A minibinder for a VapC family toxin, one substitution at a time

Our target is a type II toxin-antitoxin system VapC family toxin from Caulobacteraceae, and the sequence here may be only one domain of it.

Target sequence: MSEGLDLYYWDACIFYEWLKDEPVDRLMKQQVQHILRENKEKRNKICTSVIMHLEVLPKKVGRDEEIKYMGNFSSLHFFDIELDRNILSLAREIKDYYYEEKTETETYKIMSTGDSIQLATAIIHDATEFHTRDNKKKGGNVPLLTLCQTSPNGKICGKYSLKIVSPIAYQGDLLDS

Starting binder, 64 residues: SVKAKYEKEIRDLIYNFILPENPTPRDMKMIAILHALQNMLEDDSEDEVLRQQYLSKLYELMAQ

Everything I describe, structures and outcomes alike, is computed by a structure prediction model, and none of it has been tested at the bench.

We begin with a single substitution, Glu21Ser. Following Glu21Ser, the complex with the target is predicted to be less stable. Binder residue 21 sits in the loop between the first and second helices. In the starting design, Glu21 lies against the target's Arg37, which is on a helix. Serine is shorter and carries no charge, and in the model it only grazes Arg37. A likely reason for the loss is that a negative side chain suits a positive arginine better than a small neutral one does. The starting design remains the current lead.

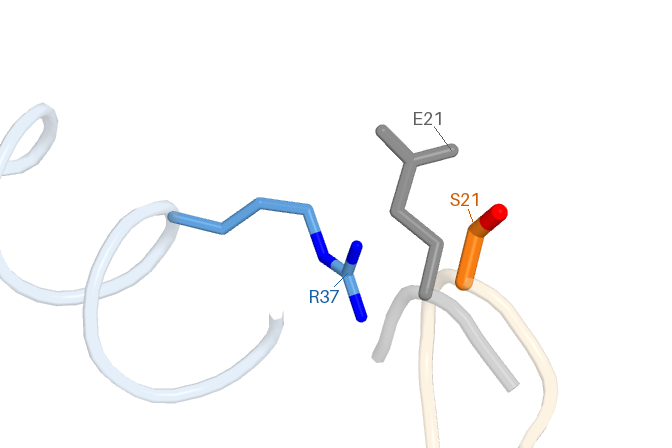
Close-up of Glu21Ser beside the target's Arg37, with the old side chain in gray, the new one in orange and the target in blue. These views use one predicted model apiece and draw its polar contacts as dashes; the text follows the consensus of the predictions, so the two can differ.

The next step makes two substitutions in the binder's second helix, Ala32Tyr and His35Asn. For binding to the target, the pair is predicted to be beneficial. Ala32 touches only the target's Tyr170, while Tyr32 reaches both Ile168 and Tyr170, in a target loop. His35 rests on Ile168. Asn35 still does, and its side chain adds a hydrogen bond to the backbone of Ile168. The larger aromatic surface and the new hydrogen bond may both help, but the two changes arrive together, so we can't divide the credit. This double variant becomes the current lead.

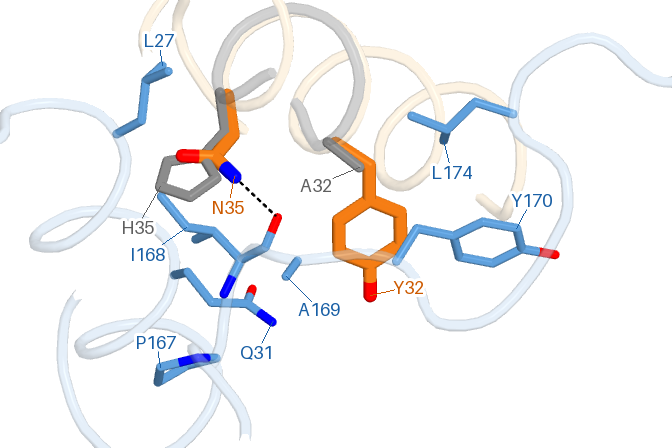
Close-up of Ala32Tyr and His35Asn, with target residues Leu27, Gln31, Pro167, Ile168, Ala169, Tyr170 and Leu174.

Now three substitutions together: Tyr15Met in the first helix, with Tyr32Phe and Asn35Ser in the second. The combination is predicted to be strongly unfavorable for binding. In the current lead, the backbone of Tyr15 hydrogen-bonds to the target's Arg26, Tyr32 lies on Ile168 and Tyr170, and the Asn35 side chain bonds to the backbone of Ile168. For the variant, the model can't place the binder with confidence, so there are no new contacts to read. Phenylalanine lacks tyrosine's hydroxyl, and serine is shorter than asparagine, so the Ile168 region may be served less well. Which of the three does the damage stays open. The current lead stands.

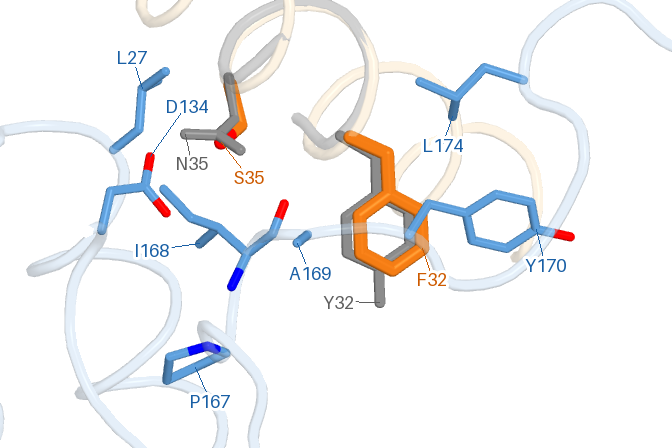
Tyr32Phe and Asn35Ser laid onto the earlier design's pose, with target residues Leu27, Asp134, Pro167, Ile168, Ala169, Tyr170 and Leu174.

The following step combines Ile14Met in the first helix, Tyr32Arg in the second and Leu50Ile in the third. After these substitutions, the predicted affinity for the target is much lower. Before the change, Ile14 packs against the target's Leu27, Tyr32 covers Ile168 and Tyr170, and Leu50 has only slight contact with Leu175. Afterwards the binder's position is too uncertain to interpret. One plausible contributor is the arginine, which puts a charge where an aromatic ring had been lying on the greasy Ile168. Still, the three changes are not separated, and we keep the current lead.

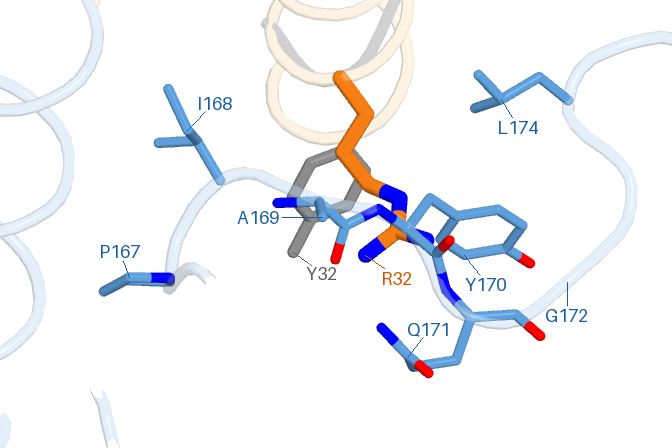
Tyr32Arg laid onto the earlier design's pose, with target residues Pro167, Ile168, Ala169, Tyr170, Gln171, Gly172 and Leu174.

Another triple comes next: Leu19Ile in the loop, Ile33Ala in the second helix and Lys57Gly in the third. One would expect this variant, compared with the current lead, to bind the target much more weakly. Leu19 hydrogen-bonds through its backbone to the target's Gln30 and packs on Gln30 and His34. Ile33 sits on Leu174, and Lys57 lightly touches the stretch from Leu174 to Ser177. The modelled variant has no dependable placement on the target. Alanine and glycine both remove side-chain bulk, which may leave less to hold the target's loop, though no single change can be blamed. The current lead carries on.

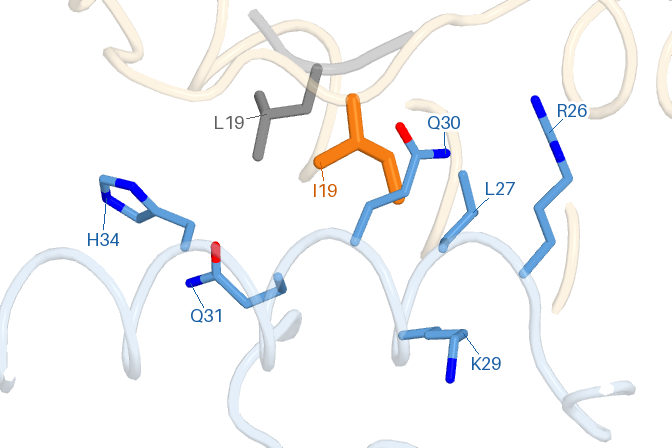
Leu19Ile laid onto the earlier design's pose, with target residues Arg26, Leu27, Lys29, Gln30, Gln31 and His34.

We turn to Ile31Ser and Asn35Lys in the second helix, together with Gln53Leu in the third. Following these three substitutions, the complex with the target is predicted to be much less stable. In the current lead, Ile31 packs on the target's Leu27, Asn35 holds the backbone of Ile168 through its side chain, and Gln53 lies on Leu175. The prediction gives no trustworthy pose for the variant. Serine is small and polar, a poor match for Leu27, and that may be part of the cost. The shares of the other two remain unknown. The current lead is unchanged.

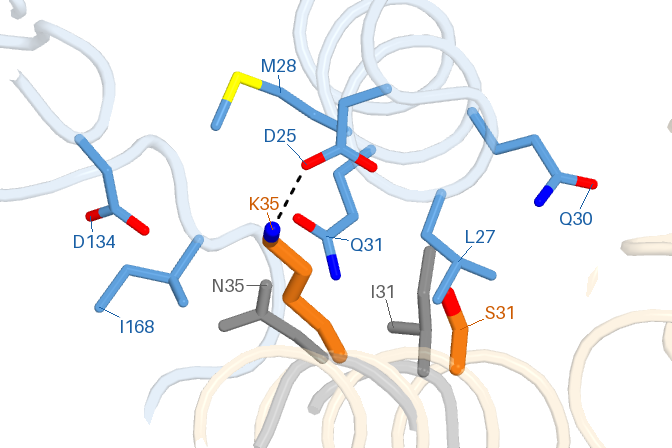
Close-up of Ile31Ser and Asn35Lys, with target residues Asp25, Leu27, Met28, Gln30, Gln31, Asp134 and Ile168.

Back to the loop, with Glu21Gln on its own. For binding to the target, Glu21Gln is predicted to be highly detrimental. Glutamine is close to glutamate in size but has no charge, and the residue it replaces lies against the target's Arg37. The model no longer docks the binder confidently. Like the serine tried earlier, glutamine gives up the negative charge, so the charge is the natural suspect. Why glutamine should fare so much worse than serine, the contacts don't say. The current lead keeps its glutamate.

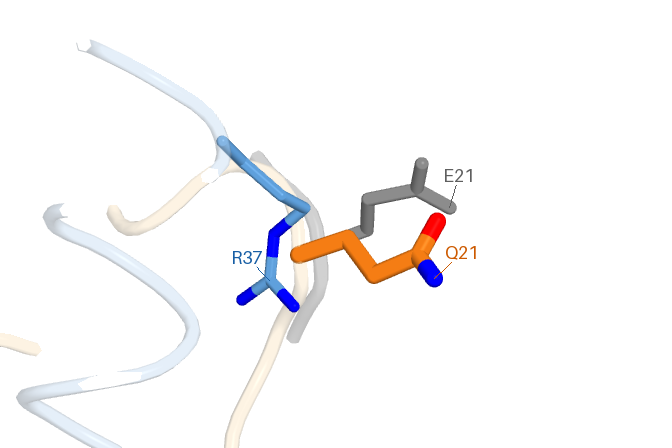
Glu21Gln laid onto the earlier design's pose, with the target's Arg37.

Position 21 appears again, now as Glu21Tyr, along with Gln38Met and Glu42Met in the second helix. The set is predicted to be very unfavorable for binding. Glu21 faces the target's Arg37, the side chain of Gln38 hydrogen-bonds to Asp25, and Glu42 has no steady contact with the target. No reliable arrangement of the variant emerges. Tyrosine brings no negative charge for Arg37, and methionine can't replace glutamine's hydrogen bond, so either loss could contribute. With three changes at once, that is as far as we can go. The current lead remains.

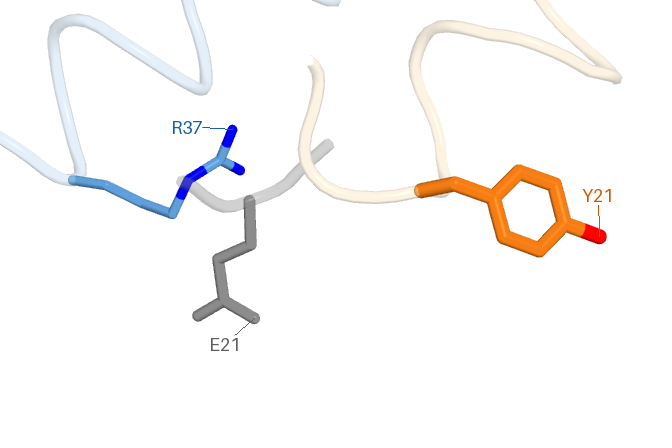
Glu21Tyr laid onto the earlier design's pose, with the target's Arg37.

Here is a single substitution in the third helix, Lys57His. After Lys57His, the predicted affinity for the target is much lower. In the current lead, Lys57 makes only light contact with Leu174, Leu175, Asp176 and Ser177, and with histidine the binder's placement becomes unclear. Histidine is shorter than lysine and less reliably charged, which may matter near Asp176. Even so, such light contacts don't really account for so large a drop. The current lead keeps Lys57.

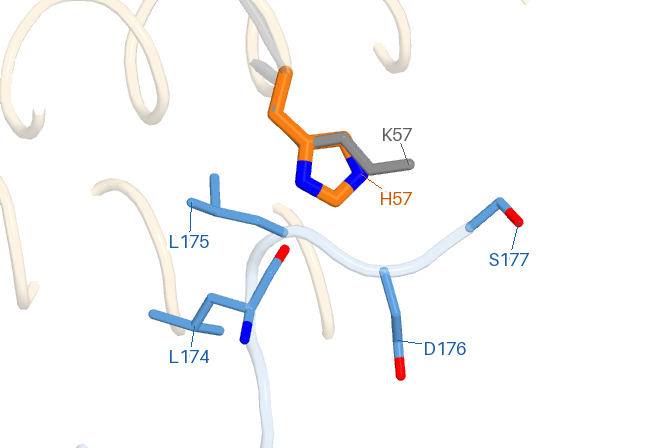
Lys57His laid onto the earlier design's pose, with target residues Leu174, Leu175, Asp176 and Ser177.

Another single substitution follows, Ile18Gln, in the loop after the first helix. One would expect the Ile18Gln variant, compared with the current lead, to bind the target much more weakly. Ile18 just brushes the target's Gln30, and the variant yields no pose we can trust. The change swaps a greasy side chain for a polar one. The contact with the target is too slight to explain the size of the effect, so the cause stays open. We go on with Ile18 in place.

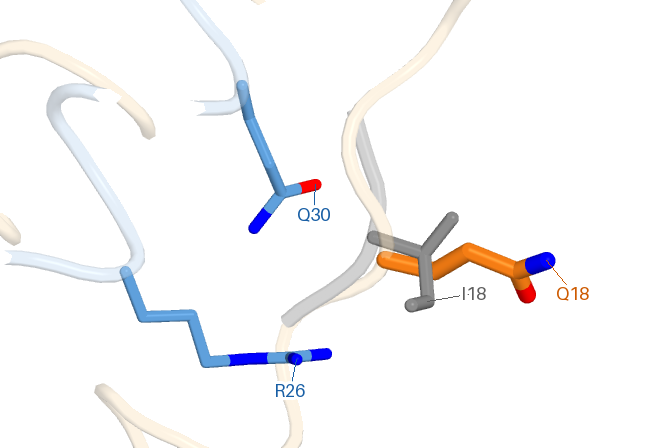
Ile18Gln laid onto the earlier design's pose, with target residues Arg26 and Gln30.

Near the end of the second helix we try Glu42Lys alone. Following Glu42Lys, the complex with the target is predicted to be more stable. Glu42 has no steady contact with the target, whereas Lys42 forms a salt bridge with Asp25, a loop residue. Reversing the charge puts a positive side chain near a negative one, and that probably explains the gain. Glu42Lys joins the earlier substitutions in the current lead.

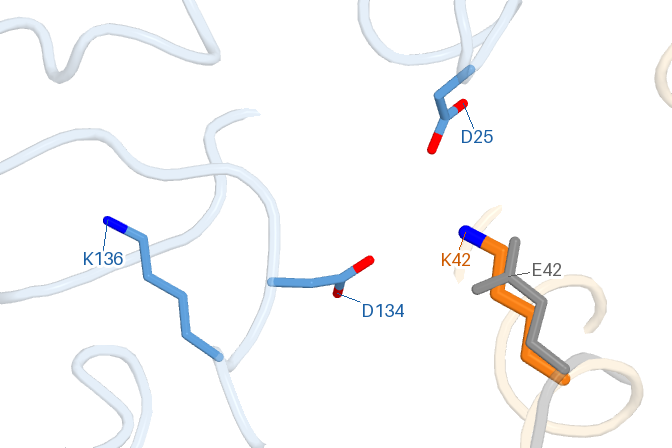
Close-up of Glu42Lys, with target residues Asp25, Asp134 and Lys136.

The next step pairs Tyr15Phe in the first helix with Leu19Gln in the loop. For binding to the target, the pair is predicted to be severely detrimental. Tyr15 packs on the target's Arg26 as well as bonding to it through the backbone. Leu19 bonds to Gln30 through its backbone and packs on Gln30 and His34. The model finds no convincing position for the variant. Phenylalanine keeps the aromatic ring, while glutamine trades a greasy side chain for a polar one, so the change at 19 may be the more disruptive. That is only a guess, since the two are never separated. The current lead holds.

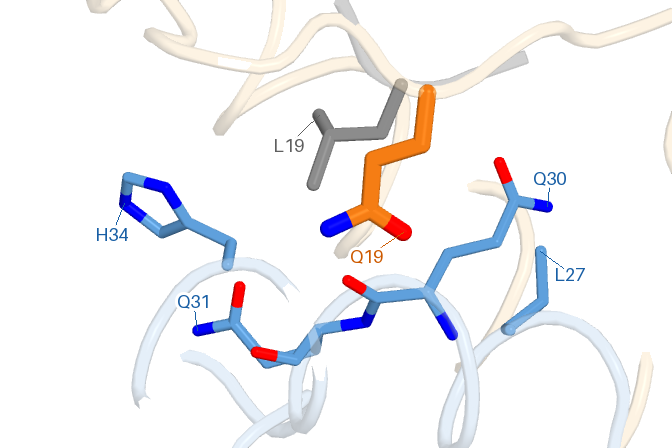
Leu19Gln laid onto the earlier design's pose, with target residues Leu27, Gln30, Gln31 and His34.

In the third helix, we test Tyr54Val by itself. Tyr54Val is predicted to be strongly unfavorable for binding. Tyr54 lies across the target's Leu174 and Leu175, and with valine the binder can't be positioned with any certainty. Valine is greasy too, but much smaller and without a ring, so it probably covers far less of the two leucines. Because this substitution stands alone, the predicted loss belongs to position 54. The current lead retains the tyrosine.

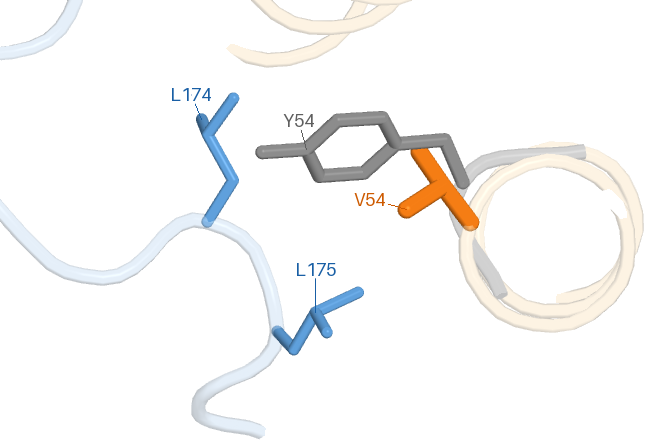
Tyr54Val laid onto the earlier design's pose, with target residues Leu174 and Leu175.

Three substitutions again: Phe17Ser in the loop, with Met28Leu and Ile33Val in the second helix. After them, the predicted affinity for the target is much lower. Phe17 hydrogen-bonds through its backbone to the target's Gln30, Met28 has faint contact with Gln31 and His34, and Ile33 packs on Leu174. The variant's pose can't be relied on. Phenylalanine to serine is the most drastic change in character, from large and aromatic to small and polar, and it may weigh most, but the step doesn't isolate it. The current lead stays put.

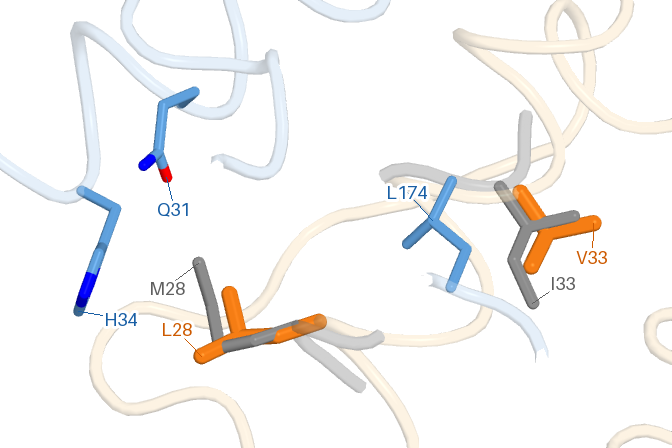
Met28Leu and Ile33Val laid onto the earlier design's pose, with target residues Gln31, His34 and Leu174.

We return to the first helix with Tyr15Leu alone. One would expect the Tyr15Leu variant, compared with the current lead, to bind the target about as tightly. Leu15 no longer packs on Arg26, but the backbone hydrogen bond to Arg26 survives. That bond doesn't depend directly on the side chain, which may be why the swap costs so little. With no predicted gain, the substitution is not adopted, and Tyr15 stays in the current lead.

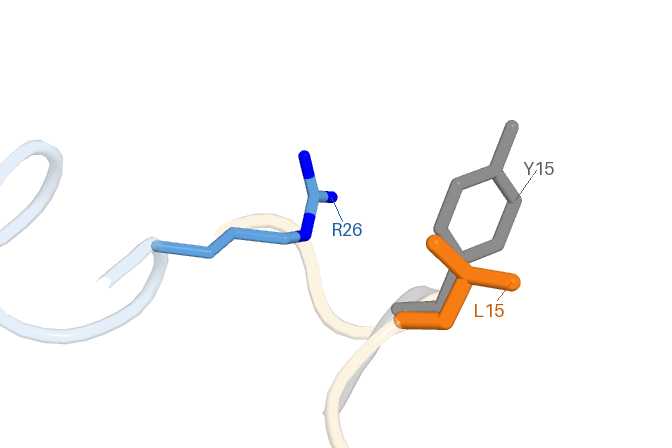
Close-up of Tyr15Leu, with the target's Arg26.

This step brings together Ile31Leu in the second helix, and Leu50Lys and Arg51Tyr in the third. Following these substitutions, the complex with the target is predicted to be more stable. Ile31 packs on the target's Leu27 and Ile168, and Leu31 keeps both while adding Gln31 of the target. Lys50 touches Leu175 as slightly as Leu50 did, and residue 51 has no steady contact before or after. Meanwhile, the salt bridge from Lys42 to Asp25 disappears. The extra contact at 31 may help, but the contacts don't settle which change matters. The triple variant becomes the current lead.

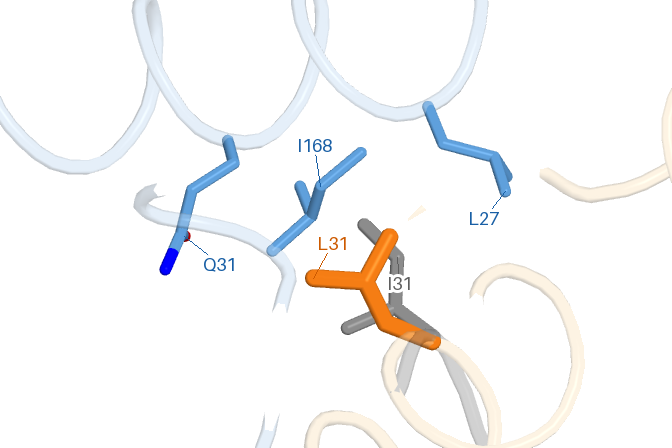
Close-up of Ile31Leu, with target residues Leu27, Gln31 and Ile168.

That is also where the run ends, so this is the best design overall, predicted to bind far better than the starting one. It carries Ile31Leu, Ala32Tyr, His35Asn, Glu42Lys, Leu50Lys and Arg51Tyr.

Final binder sequence: SVKAKYEKEIRDLIYNFILPENPTPRDMKMLYILNALQNMLKDDSEDEVKYQQYLSKLYELMAQ

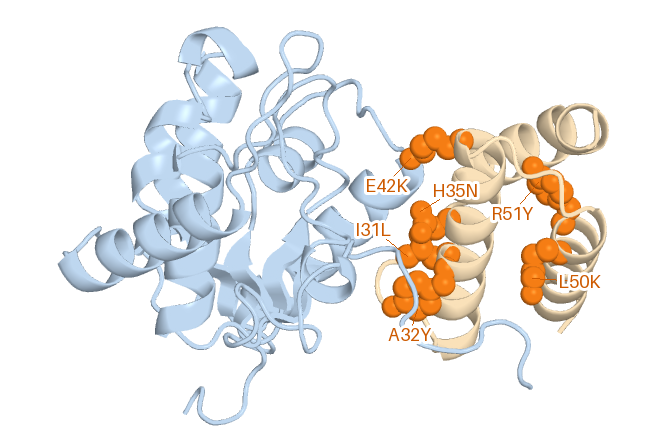
The whole final complex, with the target in pale blue, the binder in pale orange and the side chains that differ from the start as orange spheres.

So what does this target seem to want from a binder? The clearest lessons come from substitutions tested alone. Opposite Arg37, the predictions favor a negative side chain at position 21, since neutral serine and glutamine both do worse. Over Leu174 and Leu175, they favor a large aromatic at 54, and valine is one to avoid. They also favor keeping Lys57 and Ile18, although the contacts don't explain why those two matter so much. Position 15 looks more forgiving, because leucine does as well as tyrosine there.

Other lessons are softer. Around Ile168 and Tyr170, tyrosine at 32 and asparagine at 35 do well as a pair, while the alternatives tried there fail only in mixed company. Over Leu27, a greasy residue at 31 looks sensible, and leucine appears in the best design. At 42, lysine is favored over glutamate near Asp25, yet the final model lacks that salt bridge, so its lasting value is uncertain. Positions 17 and 19 meet Gln30 through their backbones, and the greasy side chains there were never tested singly. Keeping them is the cautious choice, as it is for Ile14 on Leu27, Ile33 on Leu174 and Gln38 beside Asp25.